User: The target is a DUF3168 domain-containing protein, or possibly one domain of it: MYLPDQELFDYIYSASQEMGFDTYDHLPMQSENAEYPFVNIGDVQQLNIANKTAIGAELHITLNVWGDSESRFTVSKMSEKLAELANRVLITDHFRFVGRPSRTDKQILTDTSVPDTVLKHGIVALVFTLG

The starting nanobody, numbered sequentially along its chain, is: QVKLQQSGGGLVQPGGSLRLSCAASESVPYLIKEGWYRQAPGNQRELVATITSSGYTSYADSVKGRFTISRDNAKNTVYLQMNNLEPGDTAVYYCNLRYITDSNNVYNYWGQGTQVTVSS

Modelled complex:
Amino acid sequence: MYLPDQELFDYIYSASQEMGFDTYDHLPMQSENAEYPFVNIGDVQQLNIANKTAIGAELHITLNVWGDSESRFTVSKMSEKLAELANRVLITDHFRFVGRPSRTDKQILTDTSVPDTVLKHGIVALVFTLG
Amino acid sequence: QVKLQQSGGGLVQPGGSLRLSCAASESVPYLIKEGWYRQAPGNQRELVATITSSGYTSYADSVKGRFTISRDNAKNTVYLQMNNLEPGDTAVYYCNLRYITDSNNVYNYWGQGTQVTVSS
């Protein structure tokens, strides 16, 4: 049994690493001494599309870029680089994912949820369809 | 294209100090990471210290309190001050610079390597 959500996740994870970014499949705890900036690859949400013709699926994945308080522009550029994945057709061992760039959402937020720490958080939401 | 030129290093007795330098040929537009790594014979290259664009520093546990990374932005140069050196610090030290450009190209450059030998 092959899982499209897992293969997409693995592709995006590897692509982020190949771009030169420190990449995590979880949000690192402070005890892990993760060094800013880094990328966290979120879970894939798969939406099966019931339609009249065939089984369709949309896959949504969120990529998170975290930086320190002075890294807004670097976080923005890393987010833009990651967003380029939506301009591609991604080929995995068993699936083909067609990026939907018009449905990409990007934003940069200031995060103060950690006491006495200000972080920059780039959020890149990508959409793919099984082709 | 950016070039990294390392200097410093050499032979020193335990307890001694050295300062490594790594000069970049030009400034970079958007710094991702800048730091120092080391590699002893037969081992994998390991992280020693990093410095962010904002100046925050991070260190490997084995060098905390003994090594200090710093940067002079006017000279495009990063430094590693190594105090109280131990034989286990013997390695080739490499500086590393990763950055991203306005055109979203990512570059990862390494210096040529500088030998540090701590021997009694």

Where do they meet?

Expert: The nanobody's CDR1 and CDR3 loops lie against the target's helix around Lys77 and its loop around Phe21, while CDR2 faces loops carrying target Glu35 and Asp68. All structures and outcomes here are computed predictions, not measurements.

User: Binder Asn104, in CDR3, hydrogen-bonds to target Lys77, Lys81 and Glu84. How does Asn104Leu bind compared with the start?

Expert: Much more tightly, by prediction, so it becomes the baseline. Leucine keeps the backbone bond to target Lys81 and packs against Lys77, Glu80, Lys81 and Glu84, whose carbon stems probably suit a hydrophobic partner. Binder Asp102 also gains a salt bridge to target Lys77.

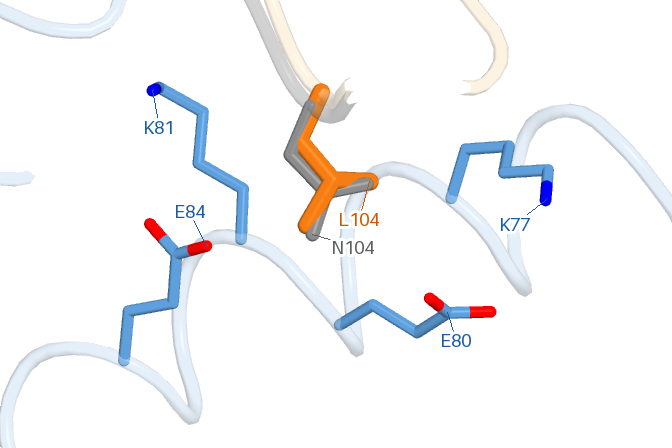
Asn104Leu, with the old side chain gray, the new one orange and target Lys77, Glu80, Lys81 and Glu84 blue. Throughout, dashed lines are the polar contacts of just the one model drawn; the text counts only contacts that most of the models share.

User: CDR2's Ser53 only grazes target Asp68, Glu70 and Ser71. Does binding rise with Ser53Lys?

Expert: No, predicted binding stays flat, and the baseline stands. Lysine rests against target Glu70 but forms no salt bridge.

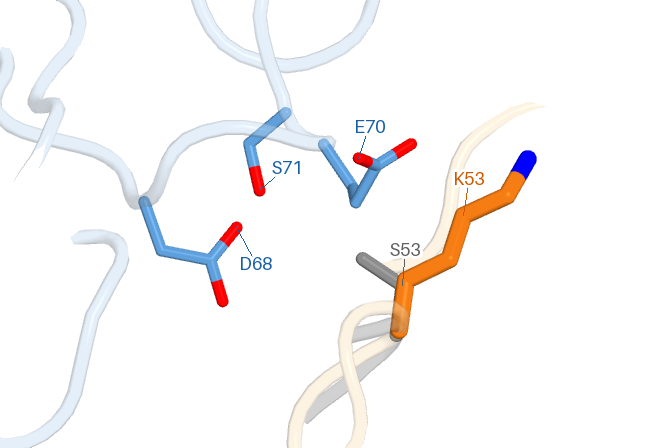
Ser53Lys near target Asp68, Glu70 and Ser71.

User: CDR1's Tyr30 lies against target Phe73, Thr74 and Lys77, CDR2's Ser58 bonds to target Glu35, and Leu104 covers the helix. What does Tyr30Pro/Ser58Leu/Leu104Phe do to affinity?

Expert: It sharply lowers predicted affinity. No reliable complex emerges, so no single substitution can be blamed.

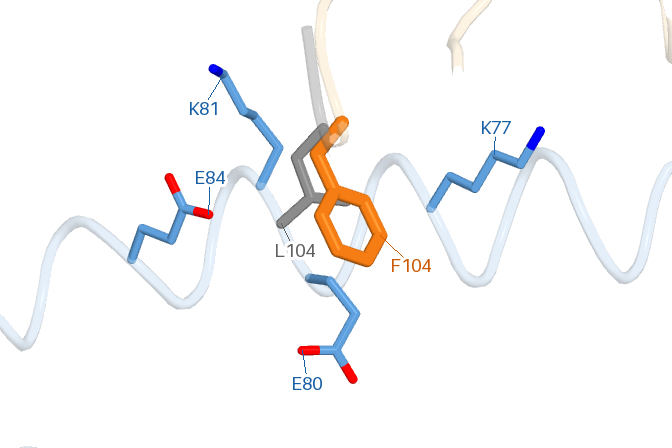
Leu104Phe beside target Lys77, Glu80, Lys81 and Glu84.

User: How does Leu104Phe alone, at that four-residue helix patch, compare with the baseline?

Expert: It is predicted to bind more weakly. Phenylalanine misses target Glu84, and binder Ile100 and Val106 lose target Lys81, suggesting that the ring crowds its neighbours.

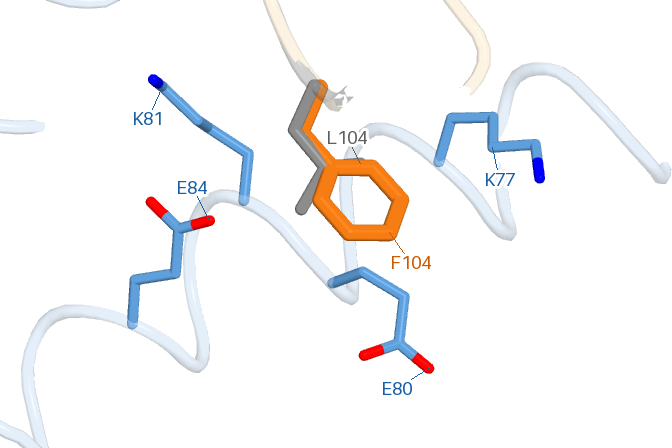
Leu104Phe with target Lys77, Glu80, Lys81 and Glu84.

User: CDR1's Lys33 salt-bridges target Asp22 and bonds to Glu35's backbone. With Leu104 on the helix also changing, does Lys33His/Leu104Trp raise binding?

Expert: No, predicted binding falls steeply. Histidine finds no stable partner. Tryptophan retains leucine's contacts, but binder Ile100 and Val106 again lose target Lys81. Either substitution could contribute.

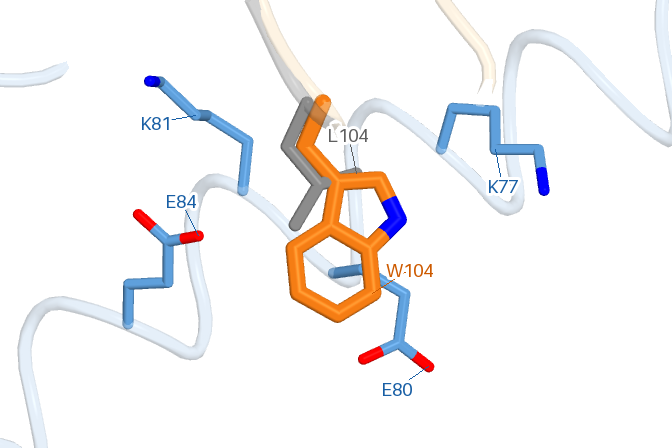
Leu104Trp against target Lys77, Glu80, Lys81 and Glu84.

User: CDR1's Ile32 touches target Phe21, next to Lys33 and its salt bridge. What does Ile32Val/Lys33Arg do?

Expert: It lowers predicted affinity. Arginine keeps the bridge and adds backbone bonds to target Tyr36 and Pro37, but the shorter valine hardly reaches target Phe21. Lost packing may outweigh the added bonds, though this design cannot separate the two substitutions.

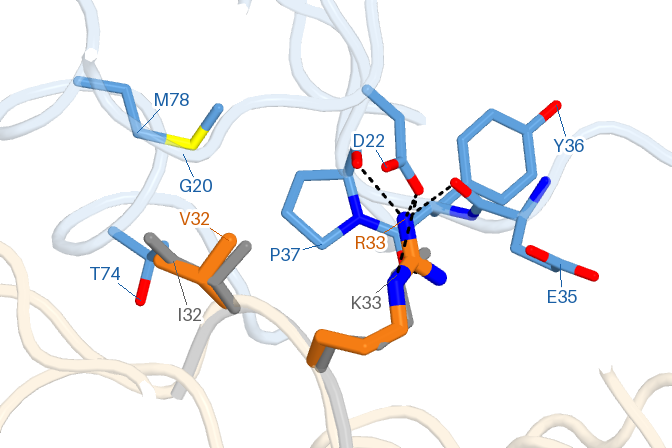
Ile32Val/Lys33Arg near target Asp22, Glu35, Tyr36 and Pro37.

User: CDR3's Val106 nestles against target Met19, Phe21 and Lys81. How does Val106Ala compare?

Expert: It is expected to bind more weakly. Alanine reaches only target Met19, probably leaving a hydrophobic patch underfilled.

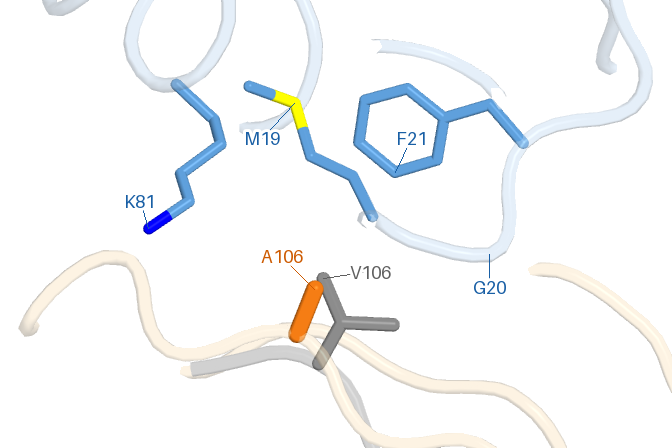
Val106Ala near target Met19, Phe21 and Lys81.

User: CDR3's Tyr107 has no lasting contact with the target. Does binding rise with Tyr107Leu?

Expert: No, predicted binding is about level, so the baseline is still Asn104Leu. Leucine likewise stays clear of the target.

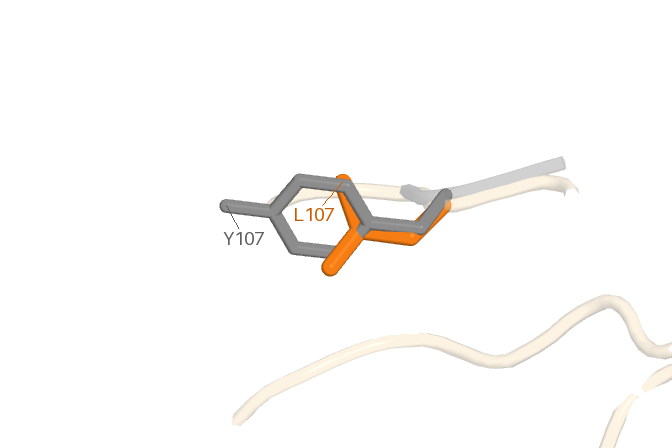
Tyr107Leu, with no target residue close enough to draw.

User: In CDR2, Ser53 skims the target around Glu70, and Tyr56 has no consistent partner. What does Ser53Lys/Tyr56Met do?

Expert: It raises predicted affinity, and both substitutions join the baseline. Lysine meets target Glu70, while methionine packs against target Tyr36. Since Ser53Lys alone is neutral, the flexible, hydrophobic methionine is the likelier contributor, although it is not tested alone.

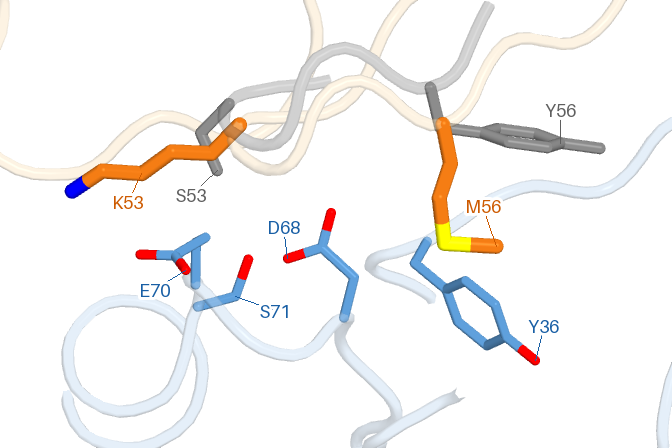
Ser53Lys/Tyr56Met near target Tyr36, Asp68 and Glu70.

User: CDR3's Arg98 bonds to target Gly20's backbone and salt-bridges Asp22. How does Arg98Lys compare?

Expert: It is predicted to bind much as the baseline does, and is not kept. Lysine holds the backbone bond but loses the bridge, which seems dispensable here.

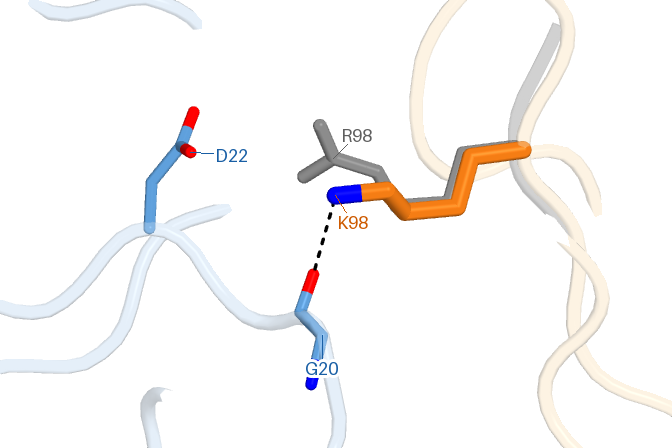
Arg98Lys beside target Gly20 and Asp22.

User: CDR3's Asp102 salt-bridges target Lys77. Does binding rise with Asp102Tyr?

Expert: No, predicted binding falls. Tyrosine only brushes that lysine, so the likely cost is a lost charge pair with little packing in return.

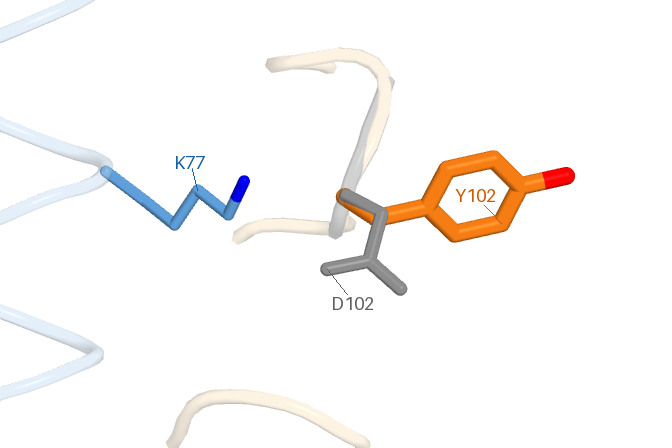
Asp102Tyr beside target Lys77.

User: CDR2's Thr52 and Ser54 hydrogen-bond to target Asp68 and touch Tyr36 and Glu70, respectively. What does Thr52Ala/Ser54Gly/Asp102Tyr, which also replaces the partner of target Lys77, do?

Expert: It greatly lowers predicted affinity. Alanine and tyrosine make only glancing contact, and glycine keeps just a backbone bond to target Asp68. Losing both hydroxyls may compound the missing bridge.

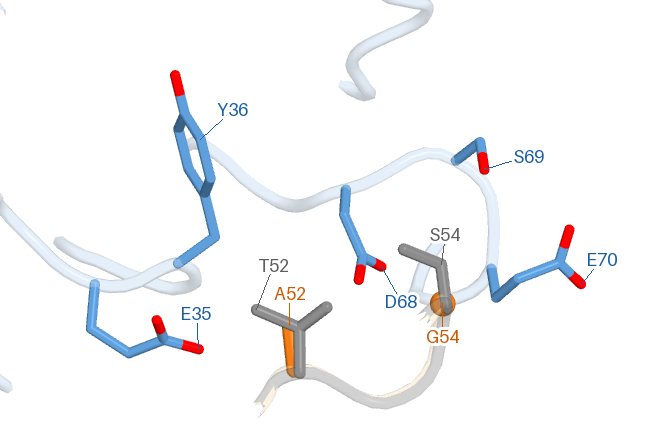
Thr52Ala/Ser54Gly near target Tyr36, Asp68 and Glu70.

User: Binder Lys33 and Asp102 pair with target Asp22 and Lys77. How does Lys33Asn/Asp102Tyr compare?

Expert: It binds far more weakly in the prediction. Both bridges vanish, asparagine scarcely reaches target Asp22 and Tyr36, and the nanobody shifts, perhaps because two anchors go at once.

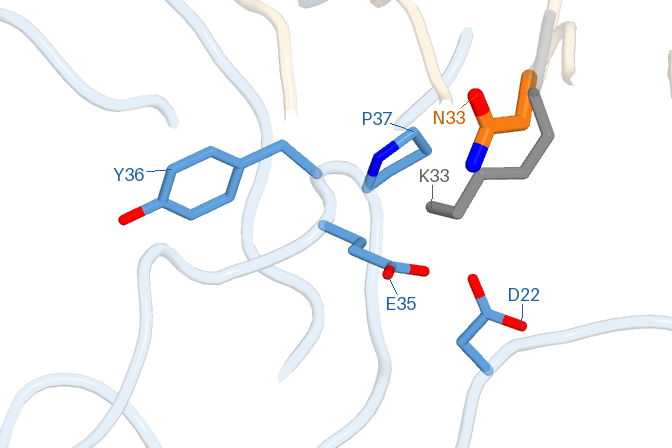
Lys33Asn near target Asp22, Glu35 and Tyr36.

User: Lys33Asn/Ser54Gly/Asp102Tyr changes those two charged residues and the serine that bonds to target Asp68. Does binding rise?

Expert: No, predicted binding drops heavily. The placement is too uncertain for contacts to explain the loss.

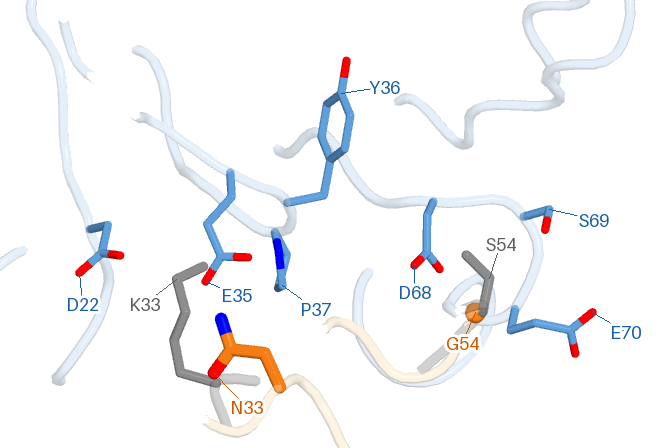
Lys33Asn/Ser54Gly laid onto the baseline's pose, near target Asp22, Tyr36 and Asp68.

User: Binder Lys33 pairs with target Asp22, while Thr52 and Ser54 bond to target Asp68. What does Lys33Asn/Thr52Ala/Ser54Gly do?

Expert: It raises predicted affinity, and all three are kept. Asparagine bonds to target Tyr36's backbone, and alanine packs against target Tyr36 and Asp68. The backbones of binder Gly54, Gly55 and Met56 all bond to that aspartate, and framework Leu47 meets target Glu35.

Smaller side chains may let CDR2 settle closer, though none earns individual credit. The weaker designs containing these substitutions all carry Asp102Tyr and only part of the trio, so both the intact bridge and the full combination may matter.

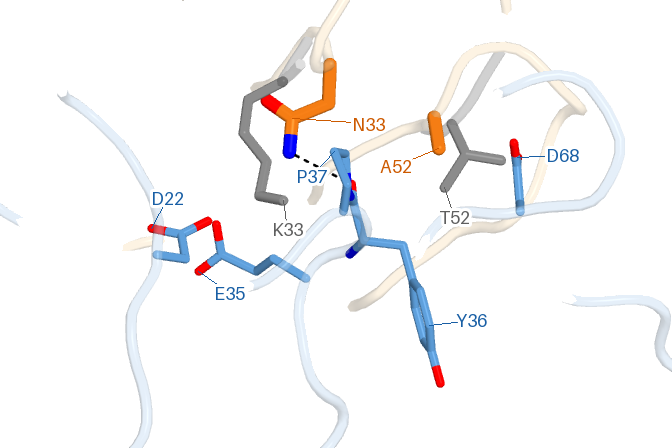
Lys33Asn and Thr52Ala near target Asp22, Tyr36 and Asp68.

User: Which design is best overall?

Expert: This last one, with a confidently modelled interface and much tighter predicted binding than the start. It carries Lys33Asn/Thr52Ala/Ser53Lys/Ser54Gly/Tyr56Met/Asn104Leu: QVKLQQSGGGLVQPGGSLRLSCAASESVPYLINEGWYRQAPGNQRELVATIAKGGMTSYADSVKGRFTISRDNAKNTVYLQMNNLEPGDTAVYYCNLRYITDSLNVYNYWGQGTQVTVSS

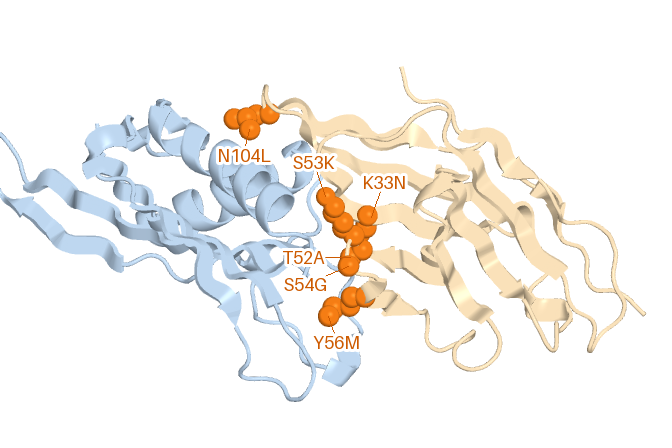
The final complex, with the target pale blue, the binder pale orange and side chains that differ from the start as orange spheres.

User: What does this target want from a binder?

Expert: On the target's helix, the predictions favor a medium-sized aliphatic side chain, leucine, at binder position 104, and an acidic one at 102 facing target Lys77. Binder Val106 supplies hydrophobic bulk against target Met19 and Phe21, while Tyr30 and Ile100 also line the helix, though neither is tested alone.

Around target Tyr36 and Asp68, they favor a combination: asparagine at binder position 33, small residues at 52 and 54, and methionine at 56, with the CDR2 backbone bonding to the aspartate. Binder positions 53, 98 and 107 tolerate the substitutions tried.

The predictions argue against aromatic rings at binder positions 102 and 104, shrinking 106, and changing 33 or 52 and 54 while also giving up the salt bridge to target Lys77.